The surface covered by this binder was a helical face of tubulin-specific chaperone A from Trichonephila, where leucines and aromatic side chains lay among acidic ones. The binder was a nanobody, numbered here sequentially along its chain rather than by an antibody scheme. Every structure and outcome below was computed, so what is said about binding is prediction, not measurement.

Target sequence: MASKAKILKSIQHFDNVGKEIERFEERIRDAIAEPDCSAAPIYVFKSKVENYEKKLEAAFSELNIDVCDEKLEKYLDMQDLLLNCSVSLEKVTHTFKKETGKENLENKNLVAKKNA

Starting nanobody: QVQLQESGGGLVQAGGSLRLSCTYSGQTYSIKLMGWFRQAPGKERETVATILKSGIILQYADAVKGRFTISRDNAKDTVYLEMNSLKPEDTAVYYCASLNVKGGQRTPENWGQGTQVTVSS

Predicted structure:
Amino acid sequence: MASKAKILKSIQHFDNVGKEIERFEERIRDAIAEPDCSAAPIYVFKSKVENYEKKLEAAFSELNIDVCDEKLEKYLDMQDLLLNCSVSLEKVTHTFKKETGKENLENKNLVAKKNA
Amino acid sequence: QVQLQESGGGLVQAGGSLRLSCTYSGQTYSIKLMGWFRQAPGKERETVATILKSGIILQYADAVKGRFTISRDNAKDTVYLEMNSLKPEDTAVYYCASLNVKGGQRTPENWGQGTQVTVSS
């Protein structure tokens, strides 16, 4: 049986991860709204989404198995929030690739290398 | 709509093993978590085990810890209950259910028809 102190710390850590994810989503919304959004910040945000997915899963897994359903609901809400972040970032990535044409050139180069 | 079908029940001697299967179909994208429940004659239906889509196990009833294992195969849209070291008190109709969480509470939304498990001494 986990100690009361360990249980409380795991709950606080989970709650803090939720707050981090909420702040991160706000930063993504703000960054995408900027008129001069570039590809480099977008790739950083995509990597952070993946890291937060792992962090959320780990934090939830550390909770006691009898965790109240409010934490379960929060976990599911944060998963949905991160999914929405991924969708938003993919939309911007697609728009950026169309404007620069870089995706088409990179695909041709990759195909040529594989055939060589 | 989500439809659930249990299988694998039957009569088994005490100490024996059974594996229950629950196949789900329909609008399965709406399923957030699955569970096994059981109802013995004259008793209320009780939770046996619950599992998230990710495979995280949320709950085992105290009476089954160490003897039962819940698992899922998302490629086959199937949830399993591996039951070992069965006791006569495990005799019940076993139900598969899909659940959602609303207002901080787990709410079963869809139920299977149930499968009888009978453990004789």

At the start, the nanobody's CDR1 loop placed Lys32 against target Leu76 and Asp80, and Leu33 against target Leu72. In CDR2, Leu52, Ile56 and Leu58 gathered around target Phe60, while Ser54 hydrogen-bonded to target Glu57. CDR3 contributed Val101, the backbone of Gly104 and Arg106 along the target's stretch from Asp69 to Leu76. Each mutant was made from the best design so far, called the working design, and compared with it. All mutations were in the nanobody.

Ser30Tyr, in CDR1, was predicted to be neutral. Neither the serine nor the tyrosine made a steady contact with the target, although neighboring Tyr29 came to rest against target Leu83. The added ring had found no partner in this model, and the mutation was not kept.

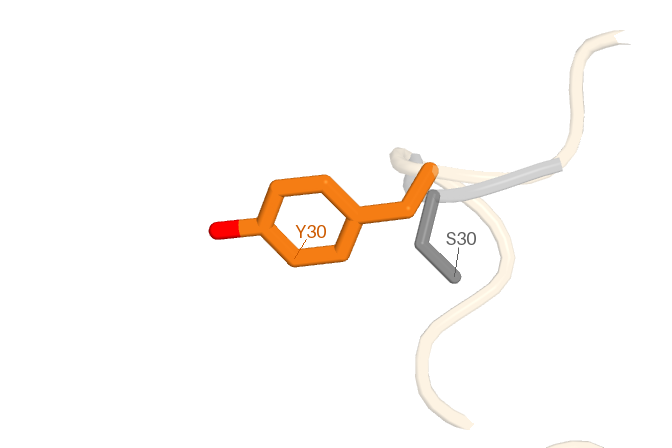
Ser30Tyr, with the old binder laid onto the new pose and no target residue near enough to draw; close-ups show old side chains in gray, new ones in orange and target residues in blue. Throughout, dashed lines are the polar contacts of just the one model drawn; the text goes by what most predictions agree on, which may be fewer bonds.

Leu52Tyr with Gly103Asn scored far below the working design. Leu52 had nestled against target Phe60 and Tyr75, while Gly103, in CDR3, had only grazed target Glu73. The mutant could not be placed reliably on the target. A bulkier, hydroxyl-bearing ring may have fitted poorly between the aromatics, but the loss of a flexible glycine could also have mattered.

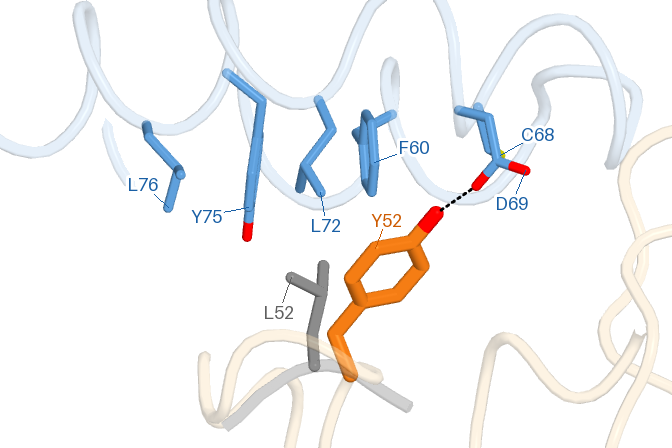
Leu52Tyr, with target residues including Phe60, Leu72 and Tyr75.

Computed binding went down with Ile57His and Val101Ala. Ile57, in CDR2, had made only glancing contact with target Ile65, whereas Val101 had lain against target Leu72, Glu73 and Leu76. No dependable pose emerged. Trimming valine to alanine would remove nonpolar surface from the middle of the interface, a plausible cause that could not be separated from the histidine's effect.

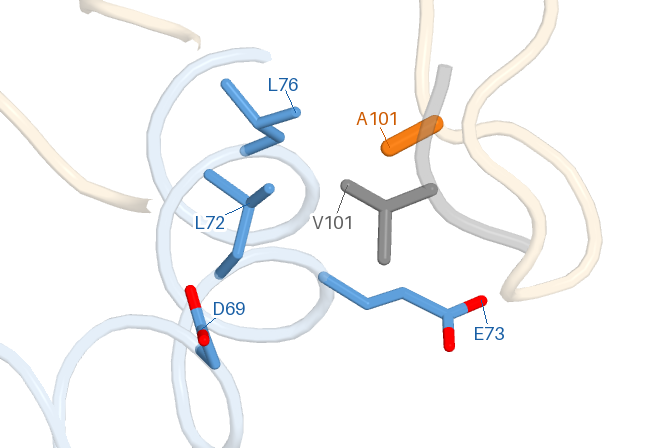
Val101Ala, with target Asp69, Leu72, Glu73 and Leu76.

Ile57Thr alone left predicted binding about where it was. The faint contact with target Ile65 disappeared, and the threonine formed no lasting replacement. The isoleucine therefore seemed dispensable, which cast some suspicion on Val101Ala in the previous mutant, although histidine need not behave like threonine. The starting sequence remained the working design.

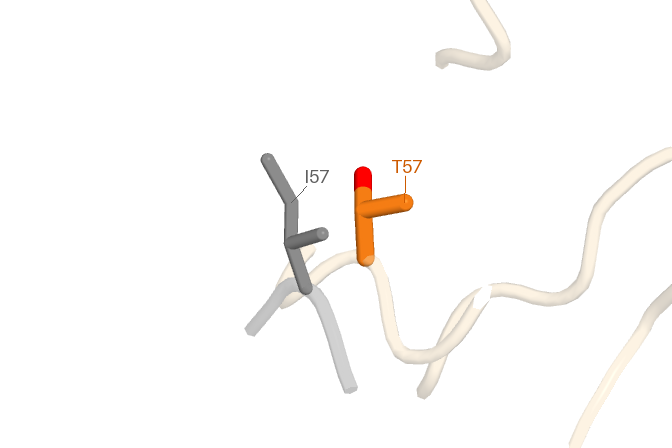
Ile57Thr, with no target residue close enough to be drawn.

With Lys32Trp and Asn100Arg, predicted binding was much stronger. Lys32 had leaned on target Leu76 and formed a salt bridge with Asp80. Trp32 covered target Leu76, Gln79 and Leu83 and hydrogen-bonded to Asp80, as suits a broad indole ring carrying an NH donor. Position 100, in CDR3, had no steady contact before or after, though arginine added positive charge toward an acidic face.

Elsewhere, Tyr29 gained contact with target Leu83, while Leu58 lost its packing against target Phe60 and Arg106 its packing against target Leu72. The contacts suggested a role for the tryptophan, but neither mutation was tested alone. Both entered the working design.

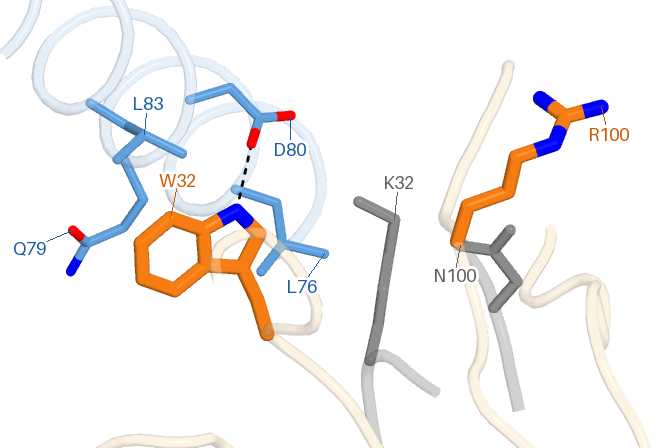
Lys32Trp and Asn100Arg, with target Leu76, Gln79, Asp80 and Leu83.

Leu52Ile was predicted to be strongly deleterious. Isoleucine touched the same target residues as leucine had, Phe60, Leu72 and Tyr75, although Trp32 lost contact with target Leu83. These contacts hardly explained so large a drop. Isoleucine branches closer to the backbone, so one inference was that this site demanded a particular shape as well as hydrophobicity.

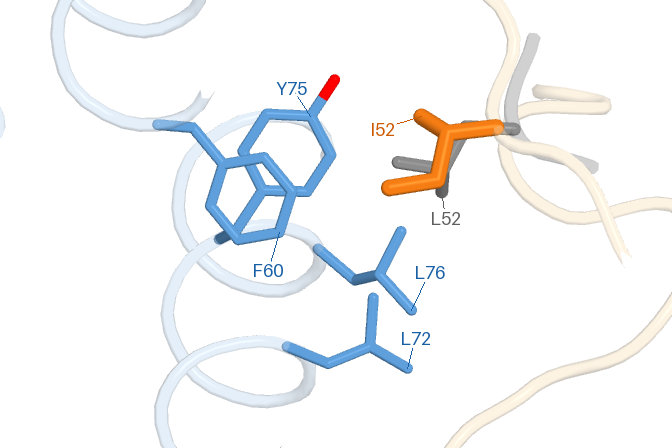
Leu52Ile, with target Phe60, Leu72, Tyr75 and Leu76.

The pair Ile56Leu and Arg106Tyr scored far below the working design. Ile56 had rested on target Phe60 and Ser61, and Arg106 had formed a salt bridge with target Asp69. The mutant's position on the target was uncertain. Tyrosine could not supply the charge for that bridge, and leucine changed the shape presented to Phe60; either might have been costly.

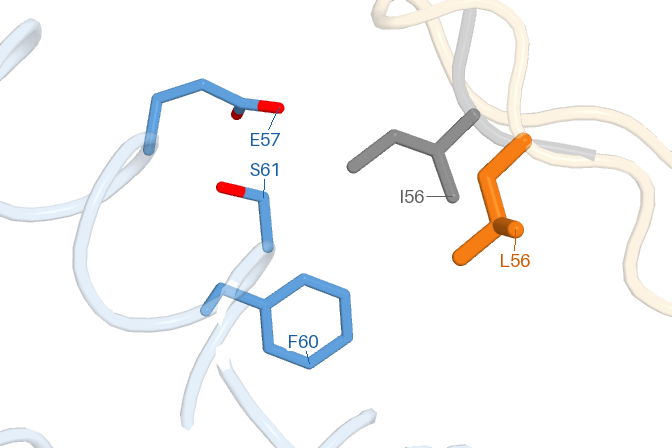
Ile56Leu, with target Glu57, Phe60 and Ser61.

Ile56Arg together with Val101Tyr was predicted to destabilize the complex severely. No convincing pose was found to replace the packing of Ile56 on target Phe60 and Ser61, or of Val101 on target Leu72, Glu73 and Leu76. Both compact hydrophobic residues had become larger and more polar, perhaps more than these sites could accommodate.

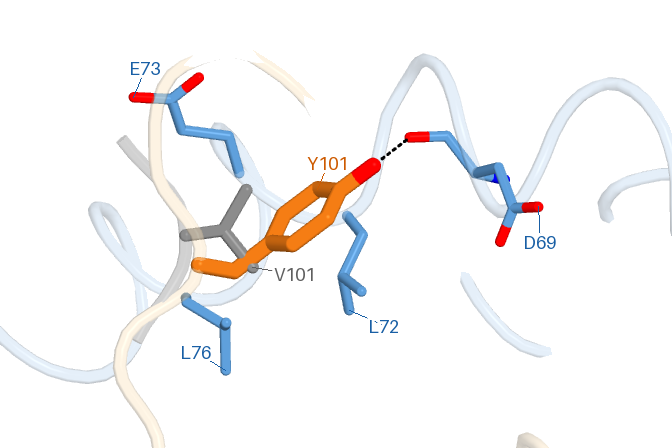
Val101Tyr, with target Asp69, Leu72, Glu73 and Leu76.

Computed binding fell steeply for Trp32Arg with Val101Lys. The original residues had both touched target Leu76, with Trp32 extending to Leu83 and Val101 to Leu72, and the mutant had no trustworthy pose. Positive charges might seem natural partners for an acidic target, but here they replaced side chains that covered leucines, and the lost nonpolar packing probably outweighed any attraction.

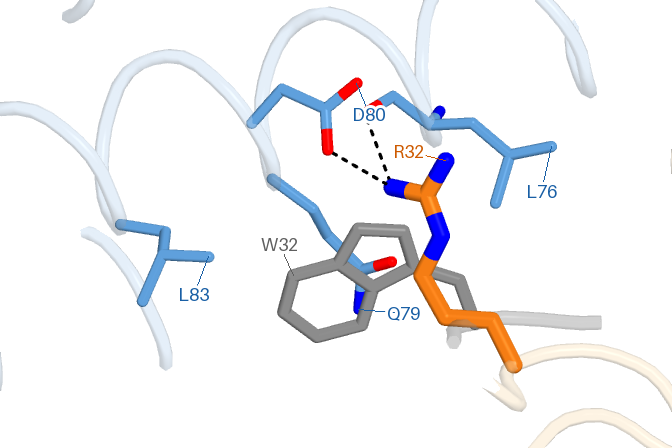
Trp32Arg, with target Leu76, Gln79, Asp80 and Leu83.

Arg106Leu, on its own, made predicted binding much weaker. The arginine's salt bridge to target Asp69 was impossible for leucine, and the complex could no longer be modelled with confidence. Although target Leu72 lay nearby, a hydrophobic side chain was apparently no substitute for the charged one.

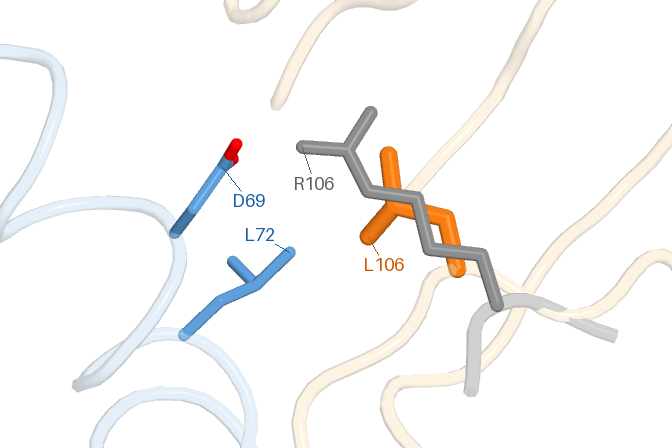
Arg106Leu, with the mutant laid onto the earlier design's pose, beside target Asp69 and Leu72.

Arg106His was also predicted to be highly deleterious, again without a reliable pose. Histidine is polar, but it is shorter than arginine and mostly uncharged at neutral pH. Together with the leucine and tyrosine mutants, this suggested that reaching target Asp69 called for a long, positively charged side chain. The working design still carried only Lys32Trp and Asn100Arg.

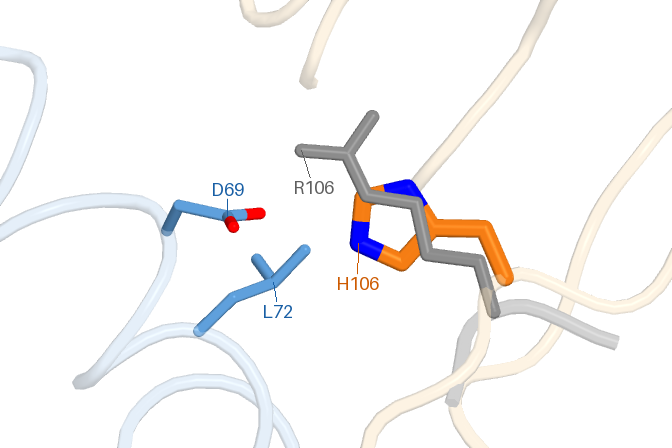
Arg106His, with target Asp69 and Leu72.

Ser30Tyr, made now in this background, was predicted to be beneficial. Ser30 had merely brushed target Asp80 and Leu83. Tyr30 lay against target Asp80, Leu83 and Asn84 and hydrogen-bonded to Asn84, making use of tyrosine's combination of a flat ring and polar groups.

The same mutation had been neutral in the starting sequence, so its value depended on context. Perhaps the intervening mutations had settled CDR1 where the ring could reach the helix. Tyr30 was carried forward.

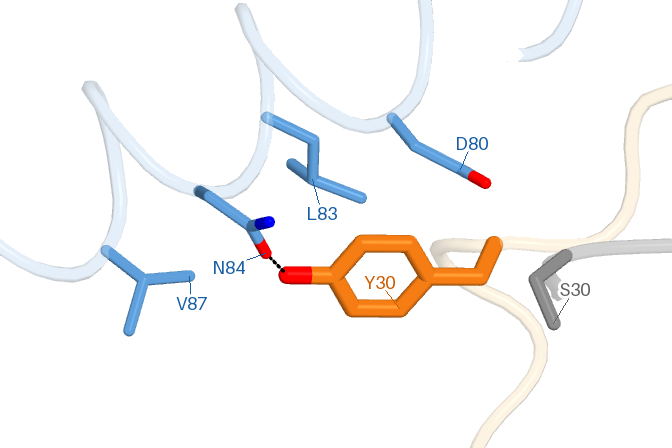
Ser30Tyr, with target Asp80, Leu83, Asn84 and Val87.

Predicted binding was far weaker after Tyr29Phe and Tyr30Ser. Tyr29 had by then been lying against target Lys114, but phenylalanine held no steady contact. Ser30 gave up the tyrosine's packing and its hydrogen bond to target Asn84. Trp32 also slipped off target Leu83, and Arg106 regained contact with target Leu72 without rescuing the design. Undoing Ser30Tyr probably explained part of the loss, though the missing hydroxyl at position 29 may have added to it.

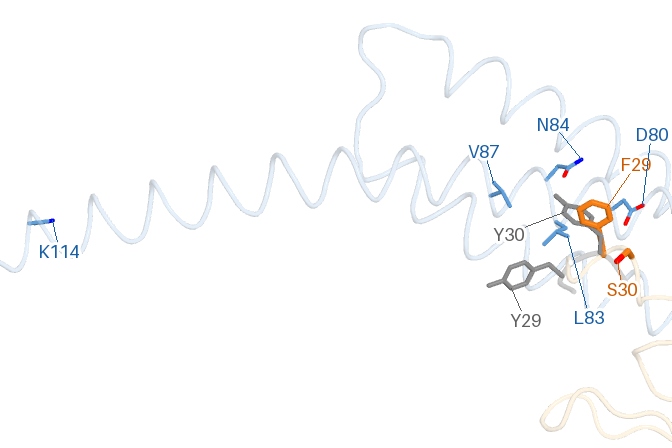
Tyr30Ser and Tyr29Phe, with target Asp80, Leu83, Asn84, Val87 and Lys114.

Tyr29Arg with Gly103Glu scored above the working design. Where Tyr29 had touched target Lys114, Arg29 lay along target Leu83 and formed a salt bridge with Glu90. Arginine suits such a spot because its hydrocarbon stem can cover a leucine while its charged tip reaches an acid. Position 103 made a backbone hydrogen bond to target Glu73 as either glycine or glutamate. The visible gain was thus at position 29, although the pairing left each mutation's share unknown. Both were kept.

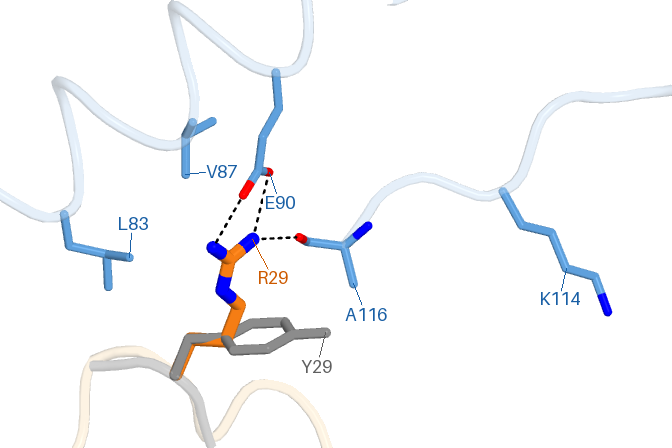
Tyr29Arg, with target residues including Leu83, Glu90 and Lys114.

Tyr30Arg plus Trp32Arg was predicted to destabilize the complex markedly. Arg30 retained contact with target Leu83 and a hydrogen bond to Asn84. Arg32 still touched target Leu76 and Gln79 and hydrogen-bonded to the Leu76 backbone, but lacked tryptophan's contact with Leu83. Both arginines formed salt bridges with target Asp80.

New salt bridges were therefore no guarantee of a better prediction. The rigid rings may have covered the helix more effectively, and crowding arginines around the same aspartate may have brought repulsion.

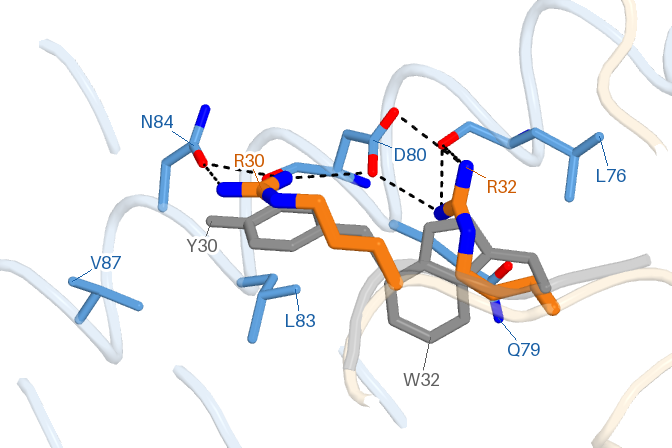
Trp32Arg and Tyr30Arg, with target residues including Leu76, Asp80, Leu83 and Asn84.

Met34Val and Thr107Ser, in CDR1 and CDR3 respectively, made no appreciable difference to computed binding. Neither position engaged the target steadily with its old or new side chain, consistent with the neutral result. The working design was left unchanged.

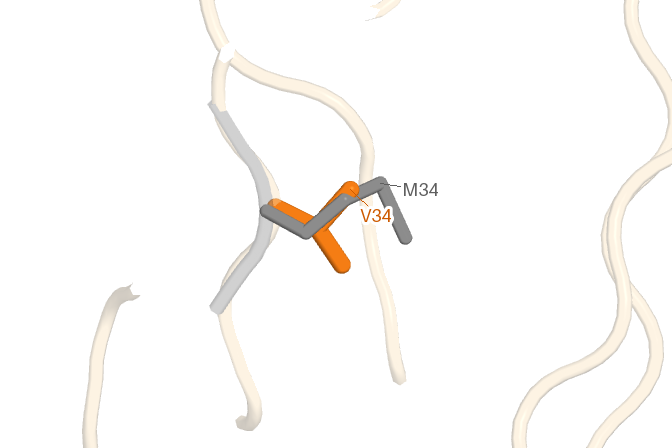
Met34Val, with no target residue near enough to be shown.

Leu33Phe combined with Leu52Ile scored far below the working design. Leu33 had been only lightly in touch with target Leu72, while Leu52 had sat against target Phe60 and Tyr75, and the mutant yielded no credible pose. Because Leu52Ile alone had already been strongly deleterious in the predictions, this result said little about phenylalanine at position 33.

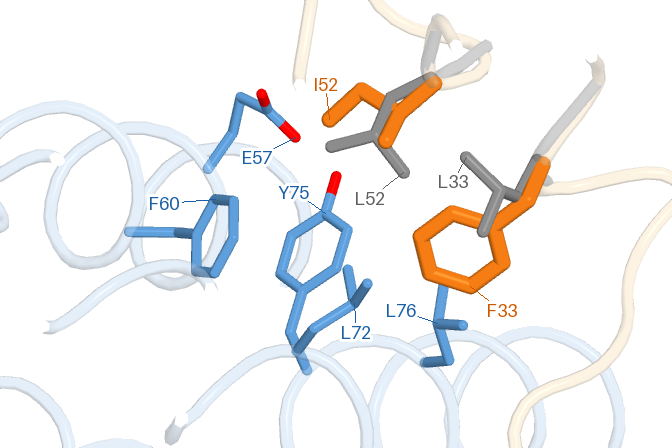
Leu52Ile and Leu33Phe, with the mutant laid onto the earlier design's pose, beside target residues including Phe60, Leu72 and Tyr75.

The best design overall carried Tyr29Arg, Ser30Tyr, Lys32Trp, Asn100Arg and Gly103Glu. Its predicted binding was much stronger than that of the starting nanobody, and its interface was modelled confidently. In this model Arg100, initially without a steady partner, formed a salt bridge with target Asp80.

Final nanobody: QVQLQESGGGLVQAGGSLRLSCTYSGQTRYIWLMGWFRQAPGKERETVATILKSGIILQYADAVKGRFTISRDNAKDTVYLEMNSLKPEDTAVYYCASLRVKEGQRTPENWGQGTQVTVSS

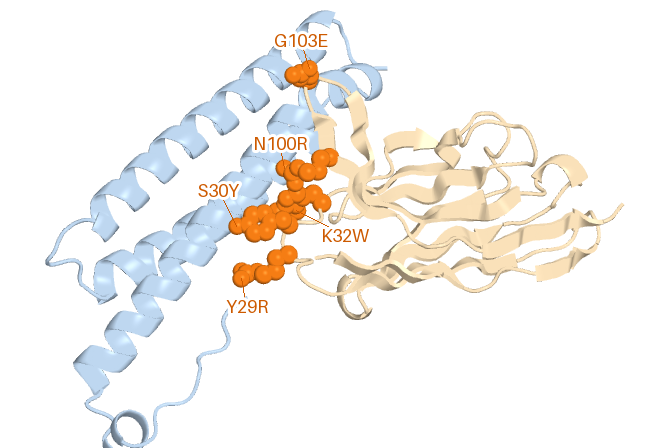
The whole final complex, with the target in pale blue, the binder in pale orange and side chains that differ from the start as orange spheres.

Against this target, the predictions favored well-fitted packing along the helical face, with charges placed where they could reach particular acids. In CDR1, that meant tryptophan at 32 over target Leu76, Gln79 and Leu83, tyrosine at 30 beside target Asn84 in the right background, and arginine at 29 reaching target Glu90. In CDR2, it meant leucine specifically at 52, against target Phe60 and Tyr75, with Ile56 alongside. In CDR3, it meant a compact valine at 101 between target Leu72 and Leu76, backbone hydrogen bonds from 103 and 104 to target Glu73, and arginine at 106 for target Asp69, with Arg100 facing target Asp80.

The clearest things to avoid, each shown by single mutations, were swapping Leu52 for isoleucine and replacing Arg106 with leucine or histidine. On the less direct evidence of paired mutations, the predictions also disfavored altering Ile56 or Val101 and trading the CDR1 rings at 30 and 32 for positive charge, however acidic the surface looked.